# Mutating a nanobody against a Sulfurimonas TOBE domain protein

Target, a TOBE domain-containing protein from Sulfurimonas sp.: MNSIKTQITSISTLNNLNIIESKTHNDTLTMMSLDLPESLKKDSLVKLAIKPTNIMLAKEKIGAFSCENRLEAKIINIEKGELLCSITVEYLQSTLEAIITLNAANSMQLKVNEDITLLIKASDIYIKEILSAGELL

Starting nanobody: QVQLQESGGGLVQPGGSLRLSCIASGRTSSTVVMGWFRQVPGKERTFVSGIIWANAEAYYVNSVKGRFTISRDRAKNTVYLQMNSLKPEDTAVYYCAASTLDSDHAYWGQGTQVTVSS

Predicted complex (target, then binder):
């Protein structure tokens, strides 16, 4: 469901492990993959995909933490269900969805228009597709 | 945020040539792709050509390969489309387009008419 348009800036490979860096306007994103499309290279344009349940939210900066991907966003909608809460955020001019437990959402006292940090593990990001120039436009 | 202005369209006979230009202005620093689409009345815009801003890698729809050449001048924030061996089926409004890393939305110019007719 979630996707982010990025441009590949580096690919580091050892055996079948790949560490890929890419950029948005604001951020550098790191992903870790055991499988890589054959045509992927530096400067490739891609859609990255992230499951909503794999997005952690934080209100403040955190200390030492191994999660490399920290994206600053703004909450634009909160939909509370019985067990889960859907948090819609604006990141750049796109929307992303995070799904957390209702208890977590209540404990954090999340509010619409609040700034929030998205935390996403490198192993929870994958390449949905490599984009040709036409698909980007 | 990004404004695009095309020029270079016109009327040309079959087999002739035109060069389209598109100047980008505004917040252009995160531009990753610029390119050209064309639209025939009653149909949706279709991809013609695109260029990766960082490395000049060019892409073309099959029907224009070998006849059209896309290029860019980063210093002028300008993309060009050299159209050679024009055919009547190339007749369309040509739109410049740009994609940036800060938005999922493409930016579009106003279009320039290209007419290939004897």

The site spans target strands (including Lys5, Lys23, Asp43 and Leu45), loops (including Thr24, His25, Lys41, Ser132 and Leu137) and helical Ala133, Gly134 and Leu136. Numbering is sequential along each chain, not by an antibody scheme.

All structures and binding effects here are computed, not measured. Each step mutates the template, meaning the best nanobody so far, and CDR1, CDR2 and CDR3 are its binding loops.

## Step 1: D102N

Asp102 sits in CDR3 of the starting nanobody, which has no reliable modeled placement. What is the best estimate: does D102N strengthen, weaken or preserve binding?

Result: Preserves it, by this estimate. Removing the charge leaves the placement uncertain, and the template stays.

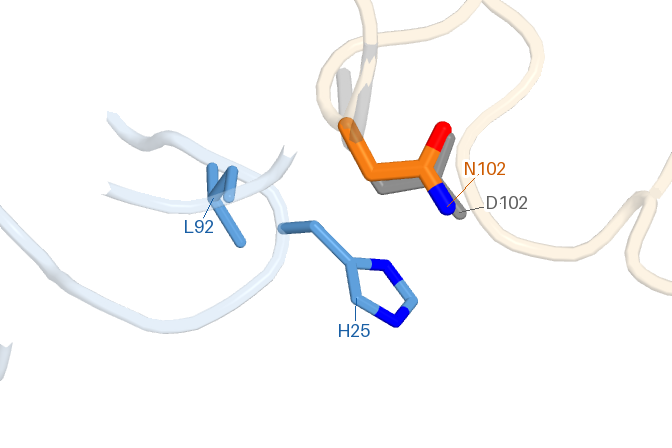
D102N near target His25 and Leu92, with the old side chain gray, the new orange and target residues blue. Only one of the repeated predictions is pictured each time, with dashes for its possible hydrogen bonds; the discussion ignores those that don't recur across predictions.

## Step 2: Y59I

Tyr59, in CDR2, has no dependable contacts to read. Will Y59I let the binder engage the target more strongly?

Result: Yes, more strongly, as predicted. The nanobody settles with Ile59 against target Ala133, perhaps because a smaller side chain fits there. Y59I enters the template.

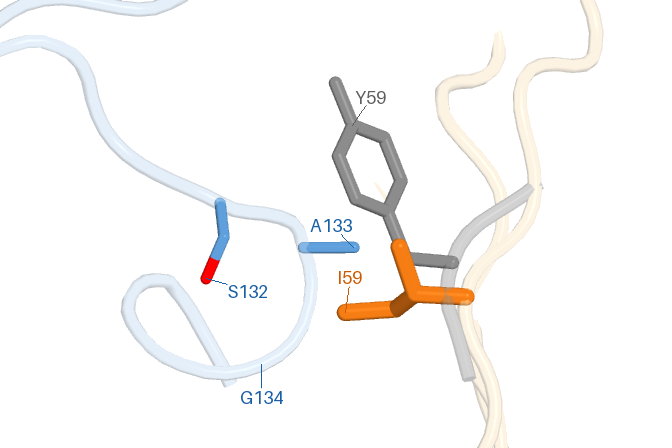
Y59I beside target Ser132, Ala133 and Gly134.

## Step 3: N55R+I59F

In CDR2, Asn55 grazes target Asp43 and Ile59 rests on Ala133. Is N55R+I59F something I'd regret ordering?

Result: Probably; predicted binding gets worse. The placement becomes uncertain again. Both side chains grow and may crowd the interface, but neither can be blamed alone.

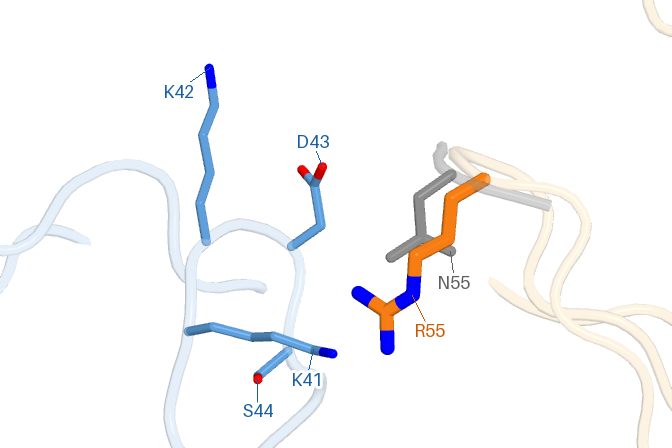
N55R near target Lys41, Lys42 and Asp43.

## Step 4: I59D+S99A

Ile59 contacts target Ala133, while Ser99 in CDR3 hydrogen-bonds to target Lys5 and the Leu136 backbone. Would dropping I59D+S99A from the panel mean missing a better binder?

Result: Yes, keep it; it is predicted to bind better. Asp59 hydrogen-bonds to target Ser132, and Ala99 packs against Leu136. Position 99's hydrogen bonds disappear, as do the holds of binder Thr100 and Leu101 on Lys5. Both mutations carry forward, their contributions unseparated.

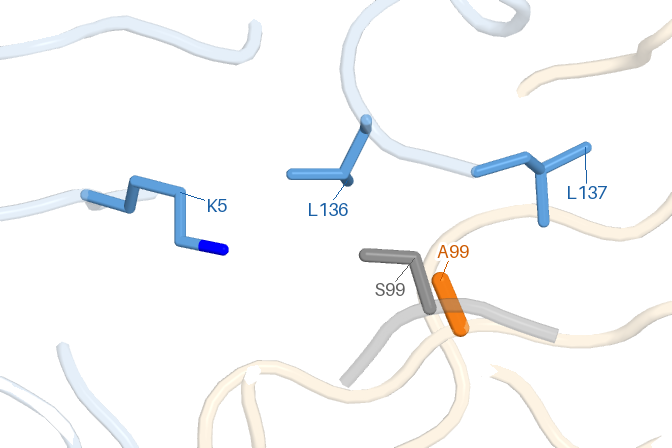
S99A beside target Lys5, Leu136 and Leu137.

## Step 5: W53L

Trp53, in CDR2, makes no lasting target contact. Does W53L strengthen, weaken or preserve binding?

Result: Strengthens it, by this estimate, and joins the template. Leu53 also stays clear of the target, while binder Leu101 shifts from target Lys23 to Lys5. The contacts do not explain the gain.

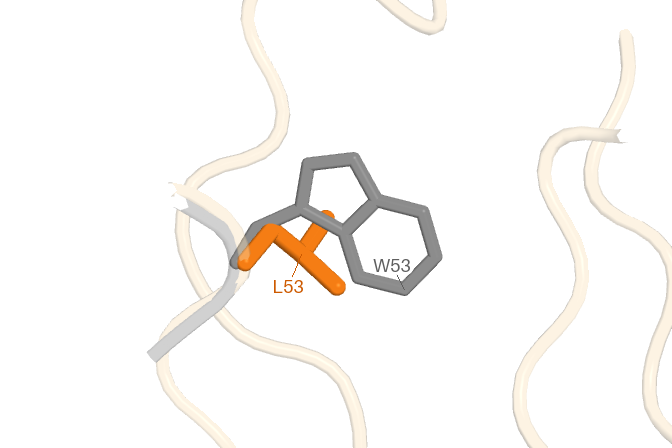
W53L, with no target residue close enough to draw.

## Step 6: V33M

Val33, in CDR1, nestles against target Ala133, Leu136 and Leu137. Will V33M give a stronger grip?

Result: No, a weaker one in the model. Met33 reaches target Leu45 and Ser132 but leaves Leu137. Binder Ile52, Asn55 and Asp59 each lose an interaction, suggesting that the longer side chain displaces CDR2.

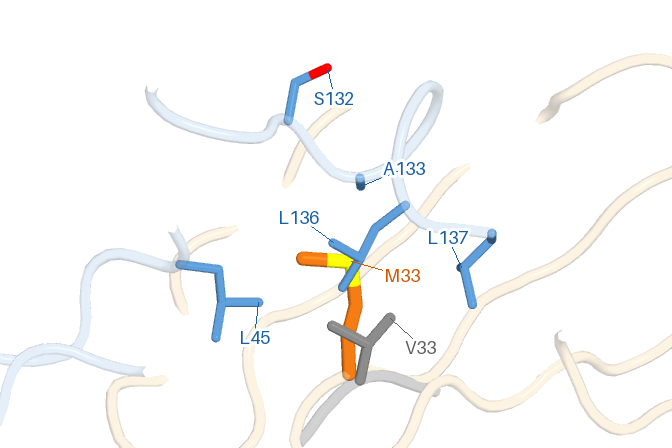
V33M among target Leu45, Ser132, Ala133, Leu136 and Leu137.

## Step 7: G50H

Gly50, in CDR2, only brushes target Ala133 and Leu137. Would I regret ordering G50H?

Result: Not really; predicted binding is about unchanged. His50 leans on Ala133, but binder Val33, Phe47 and Ile52 each lose a contact. Gains and losses seem to cancel, and the template keeps glycine.

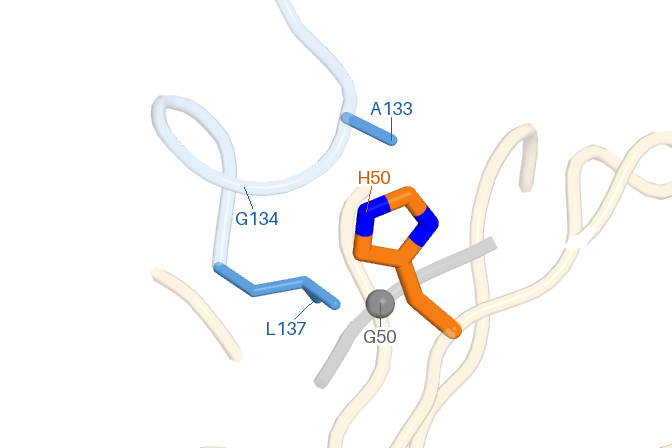
G50H beside target Ala133, Gly134 and Leu137.

## Step 8: A97Y

Ala97, at the start of CDR3, scarcely reaches target Leu137. If I drop A97Y, do I miss a better binder?

Result: Yes, keep it; modeled binding improves. Tyr97 and binder Ala106 now pack against Leu137, though Val33 lets go of it. The ring probably shields the leucine from water better than a methyl group can. The template takes A97Y.

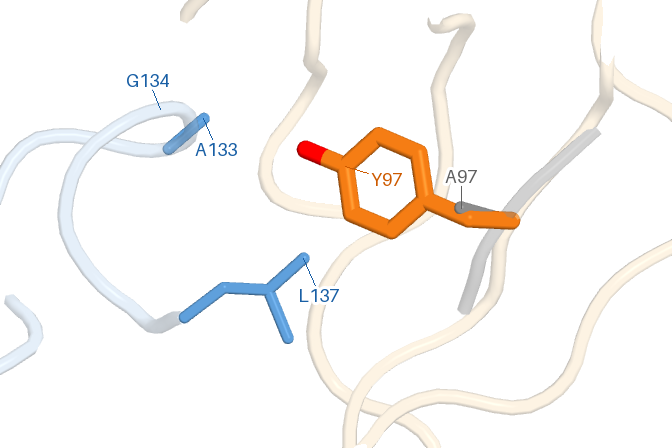
A97Y beside target Ala133, Gly134 and Leu137.

## Step 9: D59K

Asp59 now hydrogen-bonds to both target Ser132 and the Gly134 backbone. What is the best estimate for binding with D59K?

Result: Greatly weakened, by this estimate. Lys59 keeps the Ser132 bond but loses the one to Gly134. A short carboxylate can accept a hydrogen bond from a backbone NH, whereas lysine only donates, which may explain the drop.

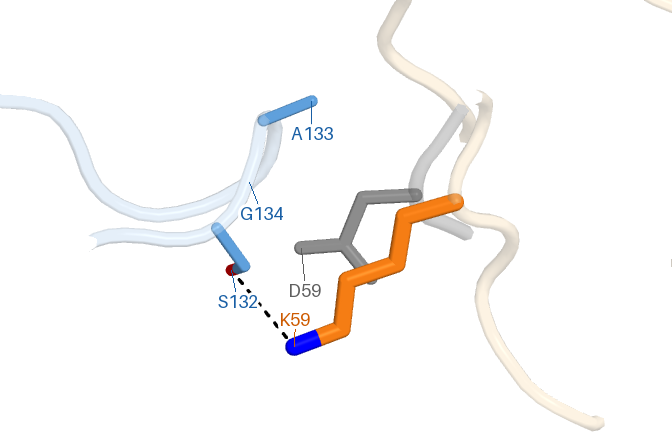
D59K beside target Ser132, Ala133 and Gly134.

## Step 10: A99V

Ala99 lies against target Leu136 and Leu137. Will A99V engage the target more strongly?

Result: No, far less strongly, the model predicts. Val99 trades Leu137 for target Lys5, and binder Ile52 leaves Ala133. The space seems too tight for a branched side chain.

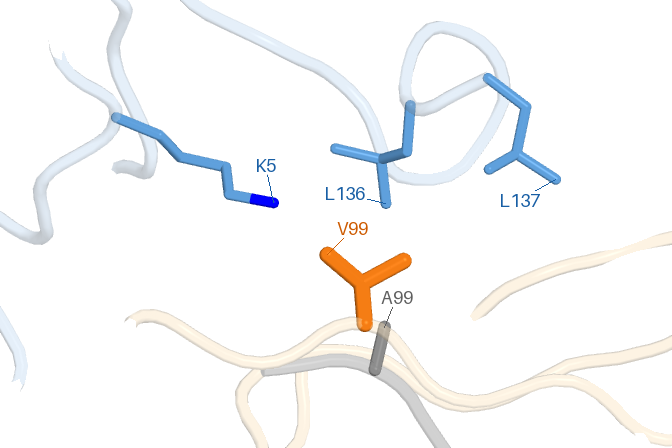
A99V beside target Lys5, Leu136 and Leu137.

## Step 11: D59Y

Asp59 holds target Ser132 and the Gly134 backbone. Is D59Y, which restores the starting residue, an order I'd regret?

Result: Probably; predicted binding gets much worse. Tyr59 packs against Ser132 and Ala133 but makes neither hydrogen bond. Contact from a bulky ring apparently cannot replace them.

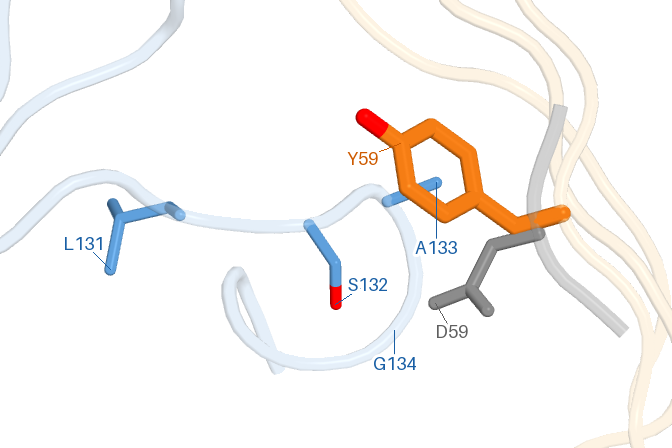
D59Y beside target Ser132, Ala133 and Gly134.

## Step 12: V33Y

Val33 now touches target Ala133 and Leu136. I'm tempted to drop V33Y; would I miss a better binder?

Result: No, drop it; predicted binding declines sharply. No reliable placement remains. As with methionine, the likely trouble is too much bulk.

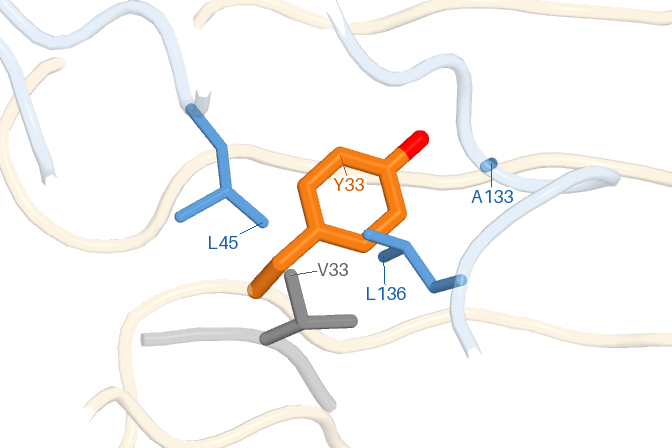
V33Y near target Leu45, Ala133 and Leu136.

## Step 13: N55E

Asn55 rests against target Asp43. Does N55E strengthen, weaken or preserve binding?

Result: Weakens it greatly, by this estimate, leaving the placement uncertain. Glutamate may repel Asp43. Oppositely charged arginine also fared poorly, albeit alongside I59F, so length could matter too.

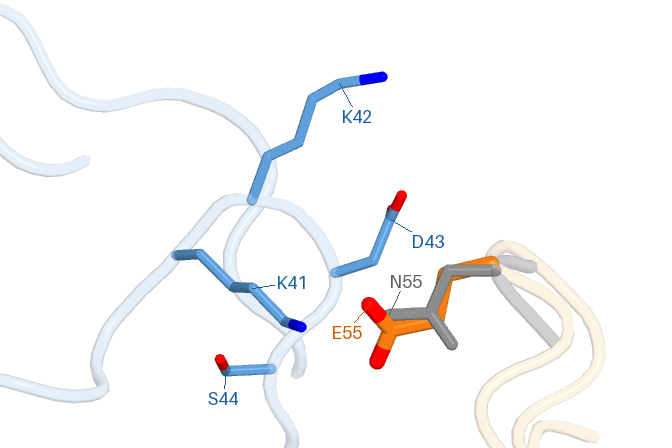
N55E near target Lys41, Lys42 and Asp43.

## Step 14: A99I

Ala99's methyl group meets target Leu136 and Leu137. Will A99I make the binder hold more strongly?

Result: No, much less strongly in the model. Ile99 touches both leucines and target Lys5, yet binder Asp59 loses both hydrogen bonds and Ile52 leaves Ala133. Extra bulk here probably shifts CDR2 out of place.

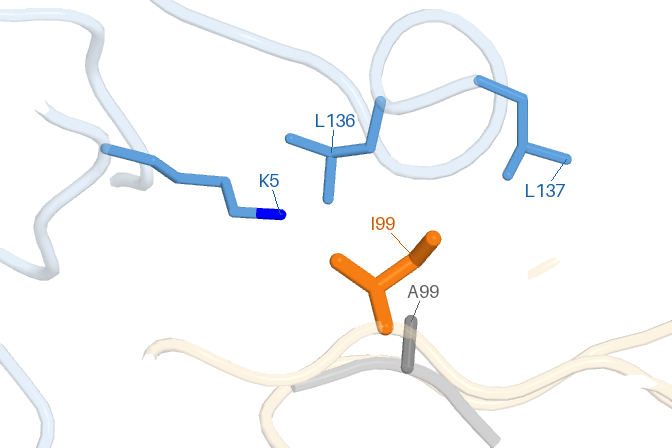
A99I beside target Lys5, Leu136 and Leu137.

## Step 15: S30G+G50A+D104N+H105D

Ser30 in CDR1 skims target His25, and Gly50 skims Ala133. In CDR3, Asp104 forms a salt bridge with target Lys5, while His105 grazes Gln93 and Leu137. Would I regret ordering S30G+G50A+D104N+H105D?

Result: No, it improves predicted binding, and all four enter the template. Ala50 packs against Ala133, Asn104 hydrogen-bonds to Lys5, and Gly30 and Asp105 remain peripheral. Binder Asp59 and Leu101 add packing with target Gly134 and Thr24, respectively. A snugger fit is plausible, but no single mutation can take the credit.

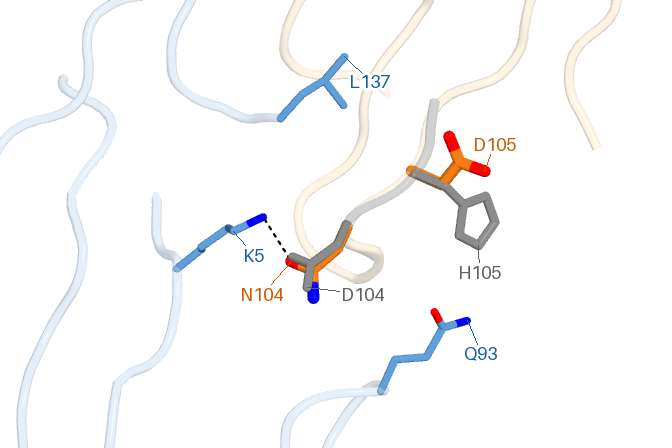
D104N and H105D near target Lys5, Gln93 and Leu137.

## Step 16: V32L+E57D+Y97I+S103H

Val32 in CDR1 brushes target Gln7, Leu45 and Leu136, and Glu57 in CDR2 forms a salt bridge with Lys41. Tyr97 covers Leu137, while Ser103 in CDR3 grazes Lys5 and Gln93. Would dropping V32L+E57D+Y97I+S103H cost me a better binder?

Result: No, drop it; modeled binding falls steeply. Leu32 stays marginal, Asp57 keeps the salt bridge, Ile97 still meets Leu137, and His103 packs against Lys5. However, binder Asp59, Ala99 and Leu101 each lose a packing contact. The cause cannot be pinned on one mutation.

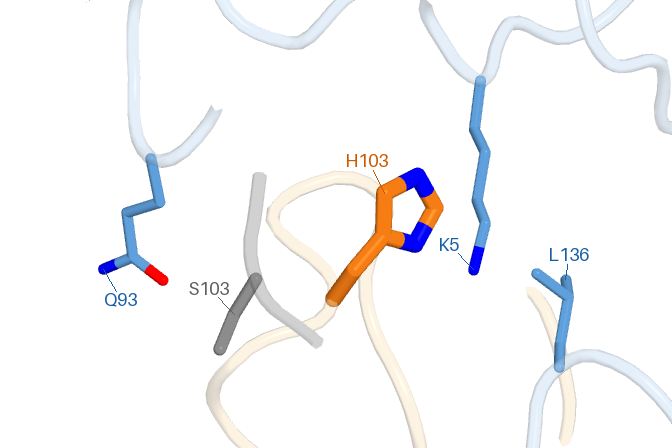
S103H near target Lys5, Gln93 and Leu136.

## Step 17: I52W+A54G+Y97W+L101V

In CDR2, Ile52 contacts target Leu45 and Ala133, and Ala54 contacts Asp43. In CDR3, Tyr97 meets Leu137, and Leu101 meets Lys5, Thr6 and Thr24. How does I52W+A54G+Y97W+L101V affect binding?

Result: Weakens it severely, by this estimate, with no dependable placement. The tryptophans may crowd the interface while glycine and valine leave gaps, but these effects are not separated.

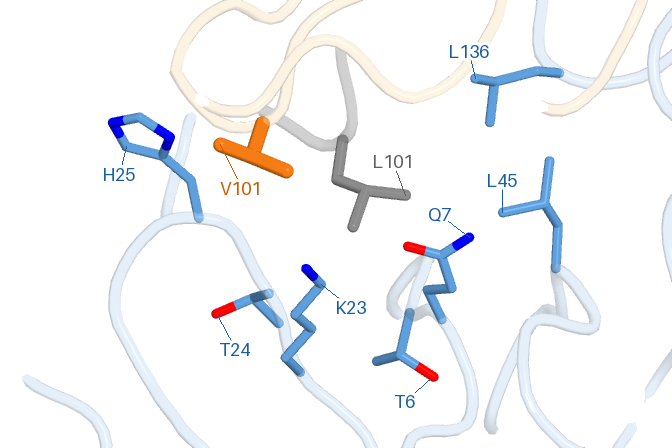
L101V laid onto the template's pose, near target Thr6, Lys23 and Thr24.

## Step 18: A106Y

Ala106, in CDR3, sits against target Leu137. Will A106Y let the binder engage more strongly?

Result: No, less strongly, as modeled. Tyr106 keeps Leu137 and hydrogen-bonds to the target's Leu136 backbone, but binder Asn104 loses its bond to Lys5. The ring may nudge the loop aside.

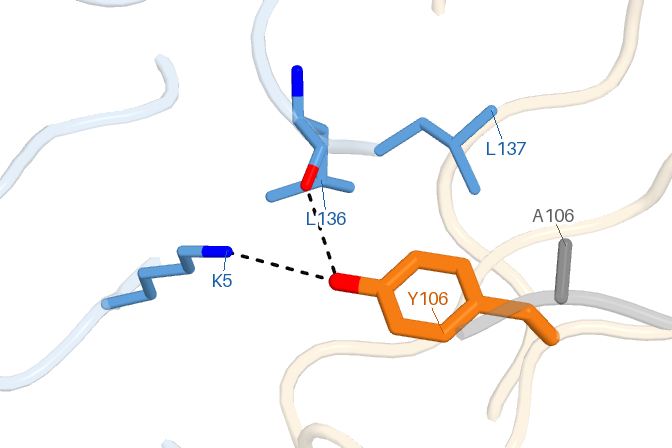
A106Y beside target Lys5, Leu136 and Leu137.

## What does this target want from a binder?

The best design is the template from step 15, carrying S30G+G50A+W53L+Y59D+A97Y+S99A+D104N+H105D. It is predicted to bind far better than the start, with a confidently modeled interface.

Final nanobody: QVQLQESGGGLVQPGGSLRLSCIASGRTSGTVVMGWFRQVPGKERTFVSAIILANAEADYVNSVKGRFTISRDRAKNTVYLQMNSLKPEDTAVYYCYAATLDSNDAYWGQGTQVTVSS

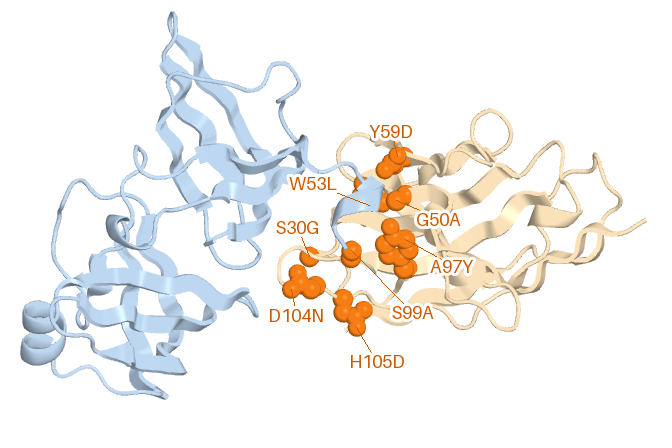
The final complex, target pale blue and binder pale orange, with side chains that differ from the start as orange spheres.

The predictions favor a close nonpolar fit around target Ala133, Leu136 and Leu137. Binder Val33, Ala50 and Ile52 meet Ala133, Val33 and a small Ala99 meet Leu136, and Tyr97, Ala106 and framework Phe37 surround Leu137.

Around this core, they favor a short hydrogen-bond acceptor, Asp59, facing target Ser132 and Gly134, and a compact, neutral Asn55 beside Asp43. Binder Glu57 pairs with target Lys41, Asn104 bonds to Lys5, and Leu101 packs against Lys5, Thr6 and Thr24, though these are never mutated singly.

The predictions argue against extra bulk at binder positions 33, 99 and 106, long charged residues at 55, and lysine or aromatic rings at 59. A larger side chain pays off at 97, where there seems to be room; elsewhere, new contacts often come at the expense of existing ones.